Designing a minibinder against an HNH domain-containing protein from Hyphomicrobiales

Target sequence: MCQMNNSNKLTKLRTVQAKKQNWRCFYCGFQMWDGDPTLFSERYHLPVRSLNRFRCTAEHLKPRMDGGEDRPENLVAACKFCNQTRHRMGKVLSPATYQRHVRNRITAWKWHPLACHHLLK

Starting binder: DNEEALAFFEEFRAQNPEFFRAFAKGDLARGVAELAAYVAGRRPIPEEQQEILLEYIRMAVRGDDDDDDDEDLLRRARRLFRRSR

The two are predicted to dock like this:
């Protein structure tokens, strides 16, 4: 059992949100995994090496750089790729605007690999 | 088009579990052998169907990295489609 610390509390908050979201990413709607990727790999027939992008993460709606805190009202569950990409942008889009951006990119087949699209069903 | 390629891939997944099981376990050579067996008795695979299969293999070989450690494996897989006459 890991020590109780701020990272454990953040993980618990993230997991509560993920369950409310039926383990679908807040932005892209693709299935996400936590813990051991092996079961996810077997269930969805995807190589384990390709799964890191779908790992469930705690997404800060207001980025920490902008004063966002590790609190339930500021957290949703998002896949690593969506979370990382939003915060890499020079200007971080609002959650609603980013969600529309992501969904438009998915419709254009330009977000996740085509071979992963069964994760959206 | 991409909708047709995806439909093909969904059917391929249902009908070829050993291909996916091999790549899930990291047995890349076995995965390519399963592809070779699939191709051997068939008409040439349409290009967009080839590309989604190659995308899958690339995902298994490279993961999230841009490393080309198994470039020879990808080259072998591409060659299978040229020999499927």
């Amino acid at each position: 059992m890991c020590q109780m610390n701020n990272s454990n509390k953040l993980t618990k908050l993230r997991t509560v949100q993920a369950k409310k979201q039926n383990w679908r990413c807040f932005y892209c709607g693709f299935q996400m995994w936590d813990g051991d990727p092996t079961l996810f790999s077997e269930r969805y027939h995807l190589p384990v090496r390709s799964l890191n992008r779908f790992r469930c993460t705690a997404e800060h709606l207001k980025p920490r750089m902008d004063g966002g805190e590790d609190r339930p009202e500021n957290l949703v569950a998002a896949c690593k790729f969506c979370n990382q990409t939003r915060h890499r942008m020079g200007k971080v889009l609002s959650p609603a605007t980013y969600q529309r951006h992501v969904r438009n990119r998915i419709t254009a087949w330009k977000w996740h690999p085509l071979a992963c699209h069964h994760l959206l069903k | 088009d991409n909708e047709e390629a995806l439909a093909f891939f969904e059917e391929f997944r249902a009908q070829n579990p050993e291909f996916f099981r091999a790549f899930a376990k990291g047995d890349l050579a076995r995965g390519v052998a399963e592809l070779a067996a699939y191709v051997a008795g068939r008409r040439p695979i349409p290009e967009e169907q080839q590309e989604i299969l190659l995308e899958y293999i690339r995902m298994a070989v490279r993961g999230d990295d841009d490393d080309d450690d198994d470039e020879d494996l990808l080259r072998r897989a591409r060659r299978l489609f040229r020999r499927s006459r």

Every structure and outcome here comes from computation, and no affinity has been measured.

Step 1. Changing binder Gly26 to Asp and Ala60 to Gly is predicted to be very harmful. Gly26 has no steady contact in the starting design, while Ala60, in helix 4, rests on target Pro47. Glycine gives up that methyl group, but the variant cannot be placed reliably, so the cause is unclear. The start remains the reference.

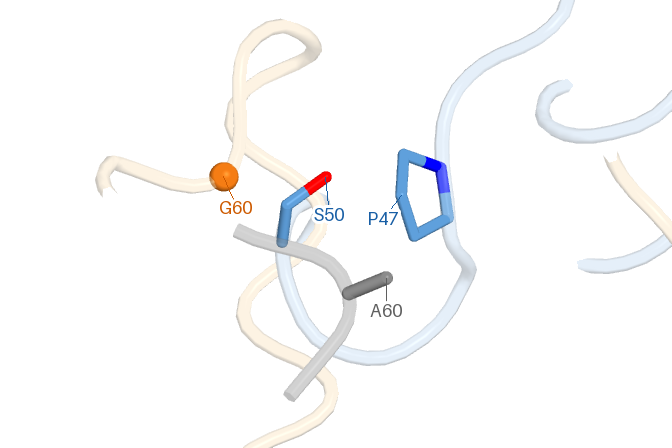
Ala60 to Gly near target Pro47 and Ser50, overlaid on the earlier pose, with the old side chain gray, the new one orange and target residues blue. These views use one predicted model apiece and draw its polar contacts as dashes; some don't hold up in repeat predictions, and the text doesn't count them.

Step 2. Binder Glu3 to Arg with Glu55 to Phe is also predicted to be very harmful, and no dependable pose emerges. In the reference, Glu3 lies against target Trp109, and Glu55 hydrogen-bonds to the backbone of target Leu114 and Ala115. A phenyl ring cannot make those bonds, which may explain the loss.

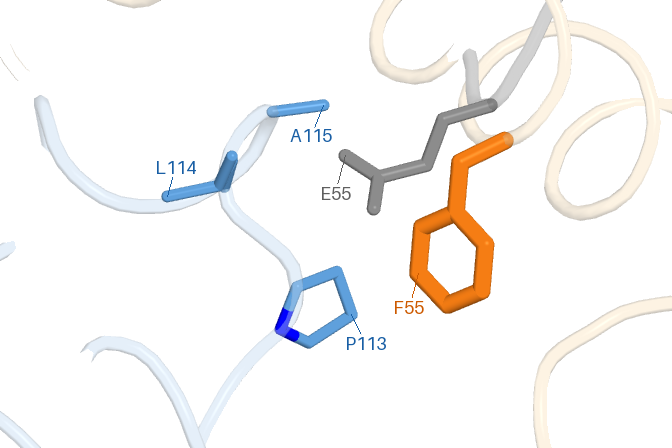
Glu55 to Phe beside target Pro113, Leu114 and Ala115.

Step 3. Binder Glu10 to Met and Phe23 to Ala are together predicted to do serious harm, leaving the binding mode uncertain. Methionine lacks the charge for Glu10's salt bridge with target Lys121. Phe23 only grazes target Pro47, but its ring may also support the binder's fold.

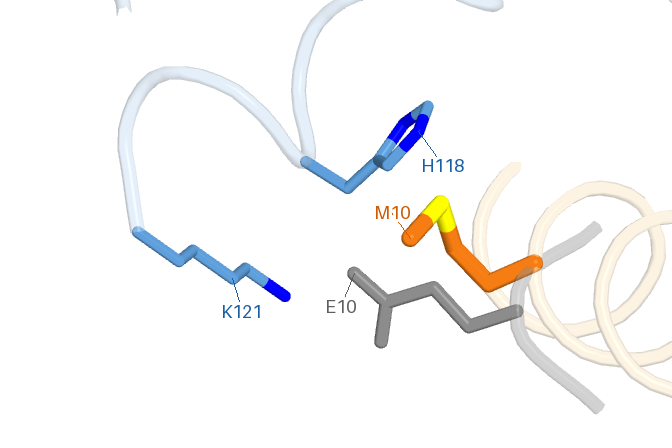
Glu10 to Met near target His118 and Lys121, overlaid on the earlier pose.

Step 4. The binder takes Glu55 to Ser, Ala60 to Gly and Asp70 to Asn, a set predicted to be helpful. Ser55 gives up packing on target Pro113 and Leu114 but keeps the hydrogen bonds to the Leu114 and Ala115 backbone. Gly60 only brushes target Pro47, while binder Phe23 now packs there and forms a backbone-to-backbone hydrogen bond with target Val48. Losing the methyl may let helix 2 settle closer. Asn70 lightly touches target Arg49. No change can take sole credit, and all three enter the reference.

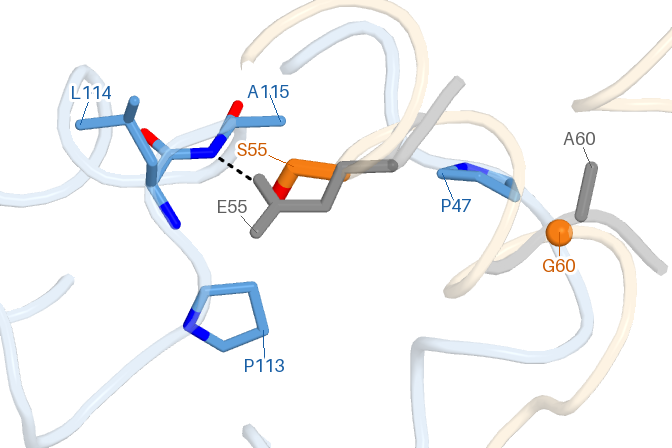
Glu55 to Ser and Ala60 to Gly with target Pro47, Pro113, Leu114 and Ala115.

Step 5. For binder Leu6 to Trp and Asn70 to Asp, the prediction is very harmful. Leu6, in helix 1, sits against target Trp109, Leu114 and His117. Tryptophan reaches Ala115 and His118 but leaves Leu114, and binder Glu3, Tyr56 and Met59 all lose packing, so its bulk may disturb the fit. Asp70 makes no steady contact.

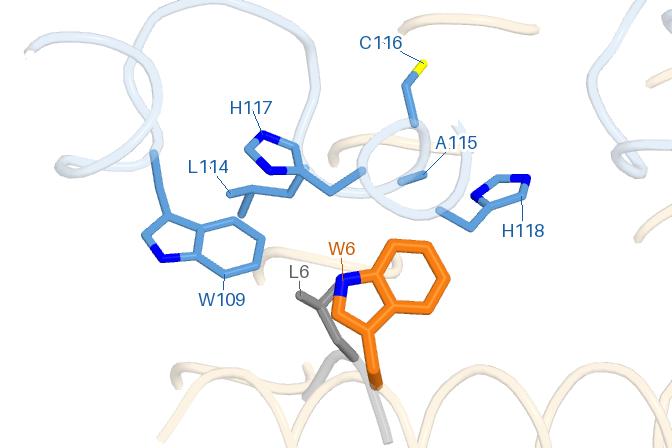
Leu6 to Trp among target Trp109, Leu114, Ala115, His117 and His118.

Step 6. Binder Ala24 to Arg, Pro44 to Gly and Gln50 to Ala are predicted to be very harmful as a group. Ala24 barely reaches the target, whereas Arg24 lies on target Ser41 and Glu42. Binder Val61 loses its backbone hydrogen bond to target Arg49, and Glu3 leaves target Trp109. Positions 44 and 50 stay off the interface, though glycine could loosen the loop at 44.

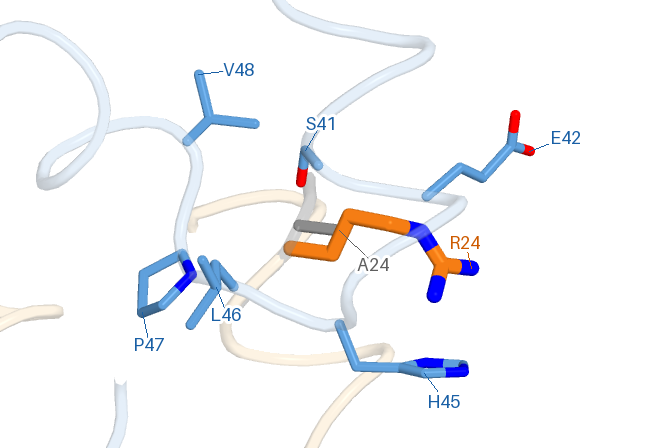
Ala24 to Arg near target Ser41, Glu42 and His45 through Val48.

Step 7. Binder Phe23 to Val, Tyr56 to Phe and Asn70 to Asp give a variant predicted to be very harmful. Valine hardly reaches target Pro47, and the bond to target Val48 disappears. Phe56 still packs but lacks the hydroxyl that bonds to target His45's backbone. Binder Ser55 loses its hydrogen bonds too, and Asp70 drifts from target Arg49. Binder Gly60 gains a backbone bond to Arg49, but binder Arg62 brings a like charge close to it.

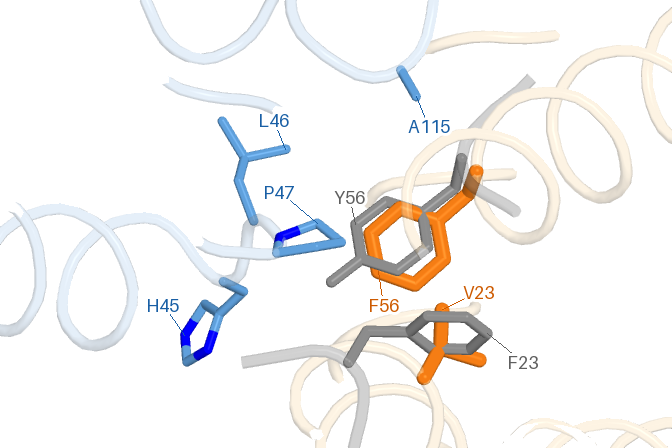
Tyr56 to Phe and Phe23 to Val with target His45, Leu46, Pro47 and Ala115.

Step 8. Pairing binder Ala24 to Arg with Ile52 to Val is predicted to be helpful. Arg24 now packs on target His45, and binder Arg13 gains a hydrogen bond to that histidine, though binder Tyr56 leaves target Leu46. The smaller Val52 keeps isoleucine's contacts with target Leu114 and Ala115. Arg24 lay elsewhere in step 6, so its value seems to depend on the accompanying changes. Both changes join the reference.

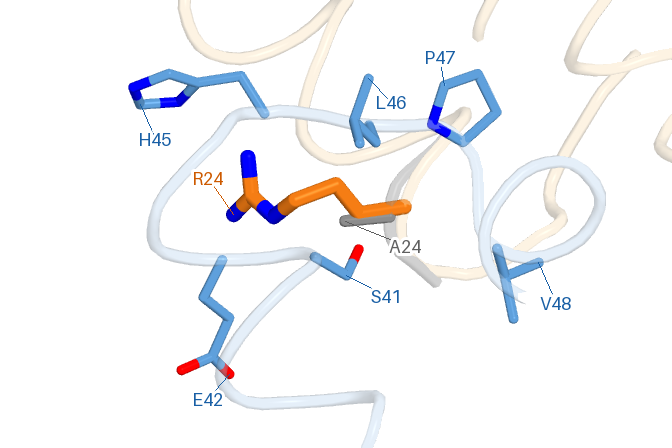
Ala24 to Arg alongside target Ser41, Glu42, His45 and Leu46.

Step 9. Binder Phe9 to Val plus Gly26 to Tyr is predicted to be severely harmful, with no trustworthy placement. Phe9 covers target Ala115, which valine may be too short to reach. Gly26 sits in a loop skimming target Val48, where a large ring may not fit.

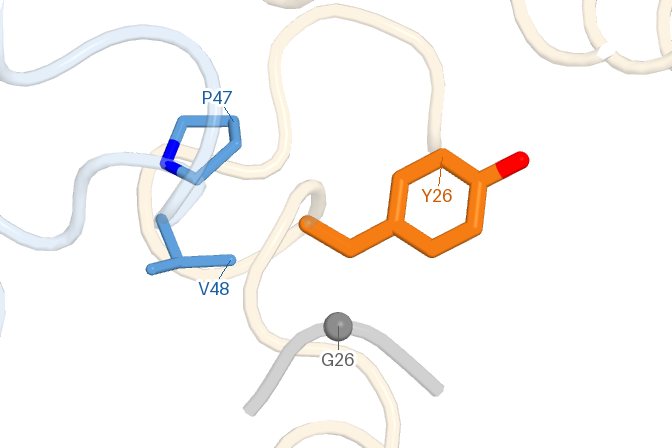
Gly26 to Tyr near target Pro47 and Val48, overlaid on the earlier pose.

Step 10. Binder Ile45 to Pro, Gly60 to Ala and Arg62 to Pro are predicted to be very harmful. Ala60 packs on target Pro47 again, while binder Phe23 loses both Pro47 and its bond to target Val48, reversing step 4's gain. Binder Arg13 loses its bond to target His45. Pro62 presses on target Arg49 but could strain helix 4, and position 45 remains out of contact. Regaining binder Glu10's salt bridge to target Lys121 does not compensate.

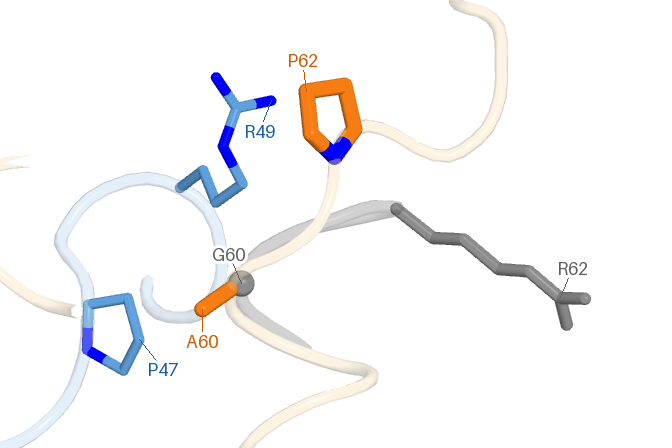
Gly60 to Ala and Arg62 to Pro beside target Pro47 and Arg49.

Step 11. With binder Lys25 to Arg, Gly26 to Asp and Gln50 to Ala, the predicted effect is very harmful. Positions 25 and 26 lose their light touch on target Val48, and 50 still contacts nothing. The pose shifts, breaking binder Arg13's bond and Arg24's packing with target His45, along with binder Asp65's salt bridge to target Arg49.

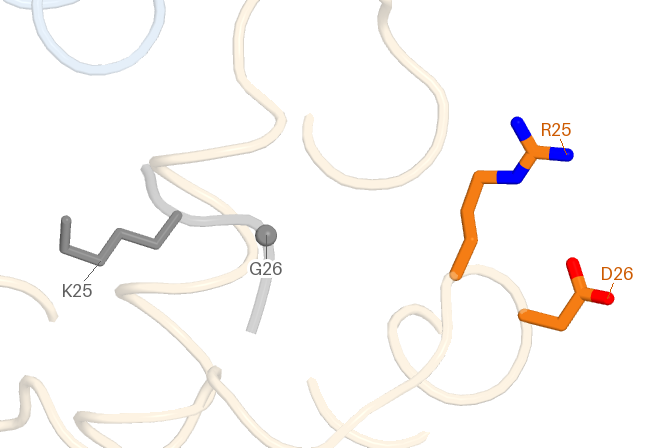
Gly26 to Asp and Lys25 to Arg, with the old binder overlaid on the new pose and no target residue near enough to draw.

Step 12. Binder Tyr38 to Trp and Asp69 to Glu are predicted to be harmless, with no real gain, so the reference stays. Neither position holds a steady target contact before or after. Binder Asp65's salt bridge to target Arg49 disappears, suggesting it is dispensable.

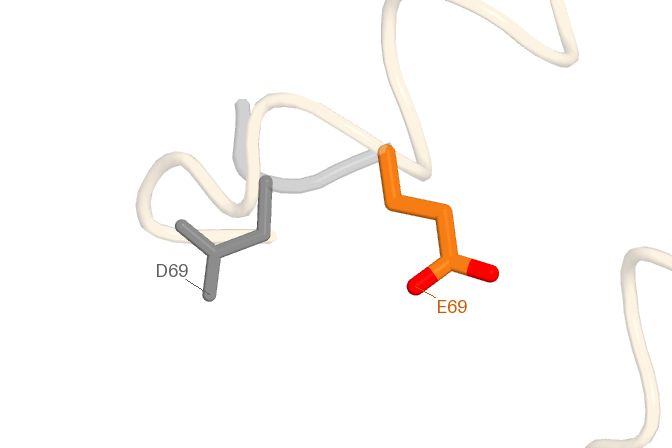
Asp69 to Glu, with the old binder overlaid on the new pose and no target residue in range.

Step 13. Combining binder Gly26 to Asp with Val61 to Ala is predicted to be very harmful, and the model finds no convincing pose. Val61 bonds to target Arg49 through its backbone, which alanine could also do. Suspicion therefore leans toward replacing the glycine beside target Val48.

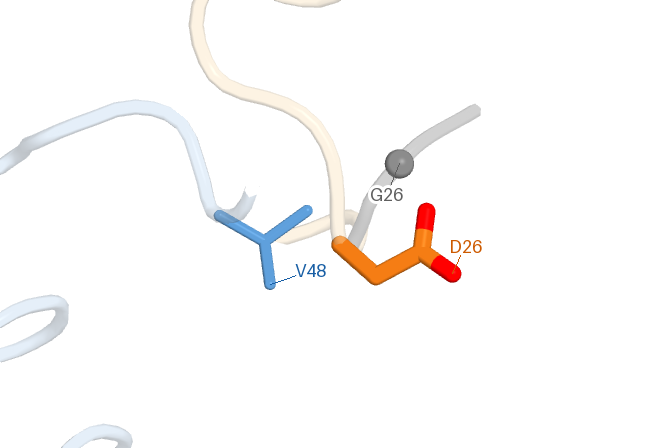
Gly26 to Asp near target Val48, overlaid on the earlier pose.

Step 14. Binder Glu10 to Gln, Phe20 to Tyr and Gly60 to Ala come out as very harmful in the prediction. Gln10 loses a faint contact with target His118. Tyr20 keeps its packing on target His45 and adds a hydrogen bond, but binder Arg13 loses its own, and Arg24 turns toward target Ser41 and Glu42. As in step 10, Ala60 occupies target Pro47 and binder Phe23 loses its hold, suggesting competition for that space.

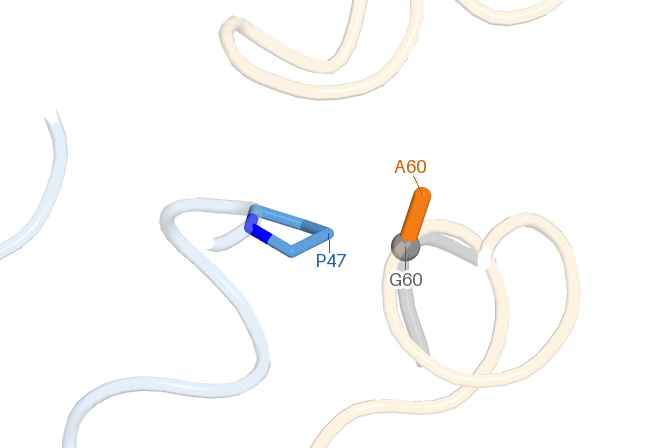
Gly60 to Ala against target Pro47.

Step 15. Binder Lys25 to Arg with Gly26 to Asp is predicted to be very harmful, leaving no reliable pose. Both original residues only brush target Val48, so their contacts explain little. The damage in step 11 evidently does not require Gln50 to Ala.

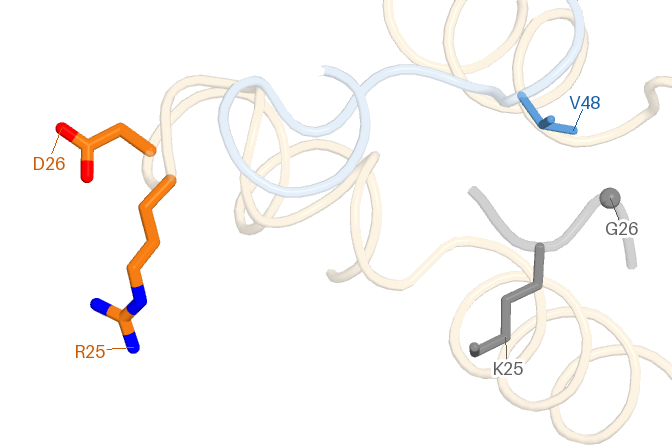
Gly26 to Asp and Lys25 to Arg near target Val48, overlaid on the earlier pose.

Step 16. Changing binder Ser55 to Val, Tyr56 to Met and Arg62 to Glu is predicted to do great harm, and the placement becomes uncertain. Both hydroxyls that bond to the target backbone are gone, as is the ring against target His45, Pro47 and Ala115. Glu62 could complement nearby target Arg49, but any benefit is hidden.

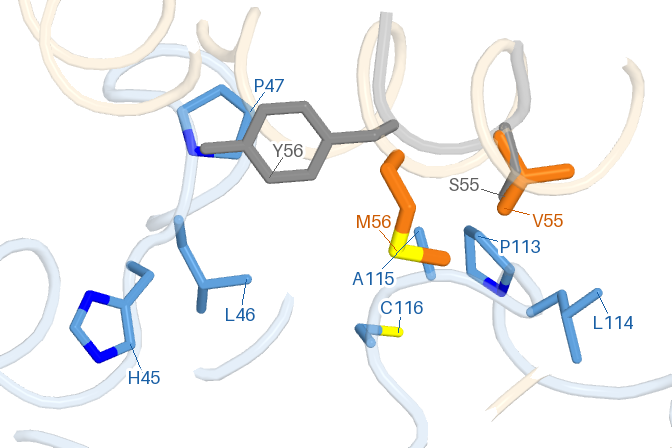
Ser55 to Val and Tyr56 to Met with target His45 through Pro47 and Pro113 through Cys116, overlaid on the earlier pose.

Step 17. Binder Glu10 to Ser, Phe20 to Tyr and Asp64 to Asn are predicted to be very harmful. Neutral Asn64 loses the salt bridge to target Lys80, and Ser10 no longer grazes target His118. Tyr20 stays on target His45, but binder Arg13 loses its bond there, and Arg24 and Tyr56 their packing. The extra hydroxyl may crowd that site.

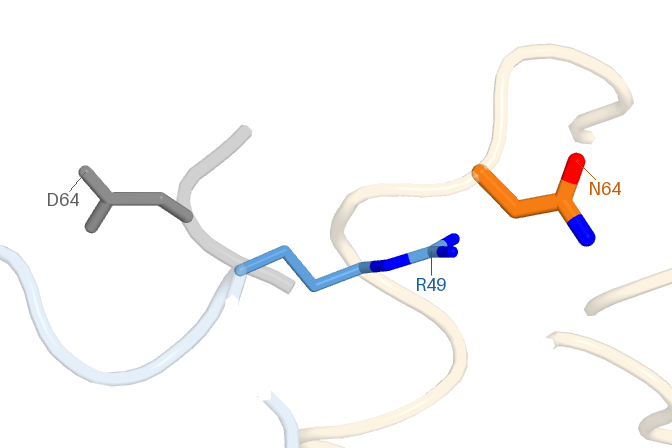
Asp64 to Asn near target Arg49, with the old binder overlaid on the new pose.

Step 18. Binder Gly26 to Asp and Glu51 to Ala are predicted to be strongly harmful, again without a credible pose. Glu51 has no steady target contact. Every variant replacing Gly26 fares badly, perhaps because the loop beside target Val48 needs glycine's backbone freedom, although that position is never changed alone.

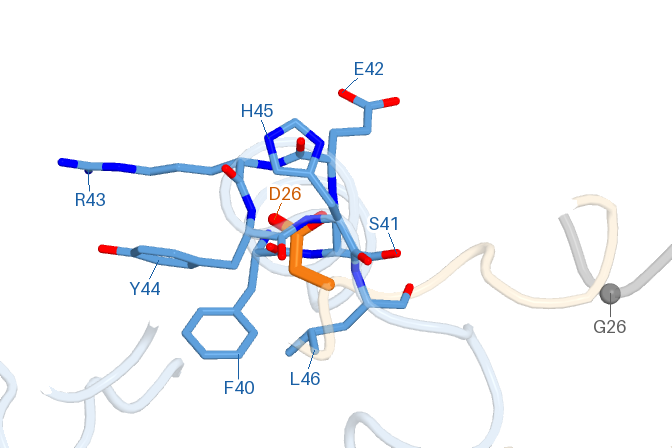
Gly26 to Asp with target Phe40 through Leu46, overlaid on the earlier pose.

Step 19. For binder Ala5 to Arg, Phe23 to Ile and Tyr56 to Leu, the predicted result is very harmful, and no pose can be trusted. Ala5 lies off the interface. The other changes remove both aromatic rings from target Pro47 and the hydroxyl bonding to target His45, the likelier causes.

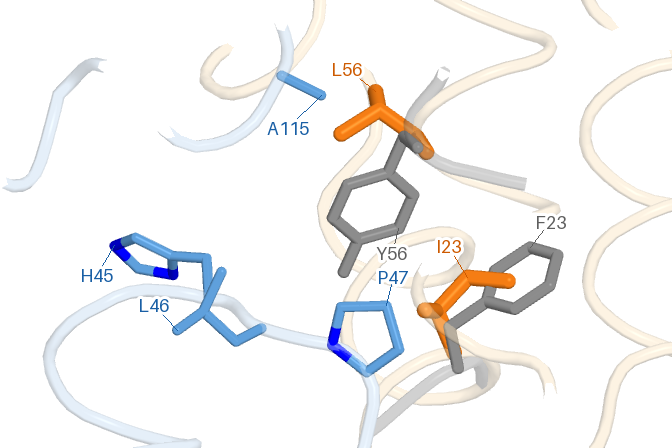
Tyr56 to Leu and Phe23 to Ile with target His45, Leu46, Pro47 and Ala115, overlaid on the earlier pose.

The best design overall comes from step 8 and carries Ala24 to Arg, Ile52 to Val, Glu55 to Ser, Ala60 to Gly and Asp70 to Asn.

Final binder: DNEEALAFFEEFRAQNPEFFRAFRKGDLARGVAELAAYVAGRRPIPEEQQEVLLSYIRMGVRGDDDDDDNEDLLRRARRLFRRSR

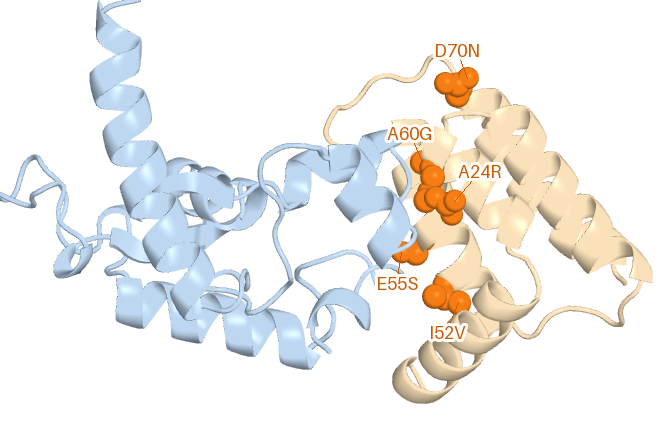
The final complex, with the target pale blue, the binder pale orange and side chains that differ from the start as orange spheres.

The predictions favor a binder that grips two stretches of the target, though grouped changes make each position's role an inference. At target His45 through Arg49, they favor aromatic Phe23 and Tyr56 on Pro47, with Gly60 leaving room. Binder Arg13, Phe20 and Arg24 surround target His45, and Tyr56's hydroxyl bonds to its backbone.

At target Trp109 through Cys116, they favor hydrophobic binder Leu6, Phe9, Val52 and Met59, with a small polar Ser55 bonding to the exposed backbone. Acidic binder Asp64, Asp65 and Asp67 meet target Lys80 and Arg49, though Asp65's bridge appears optional.

The predictions argue against replacing binder Gly26, losing the rings at 23 or 56, removing hydrogen bonding at 55 or 56, and adding bulk at 6, 20 or 60.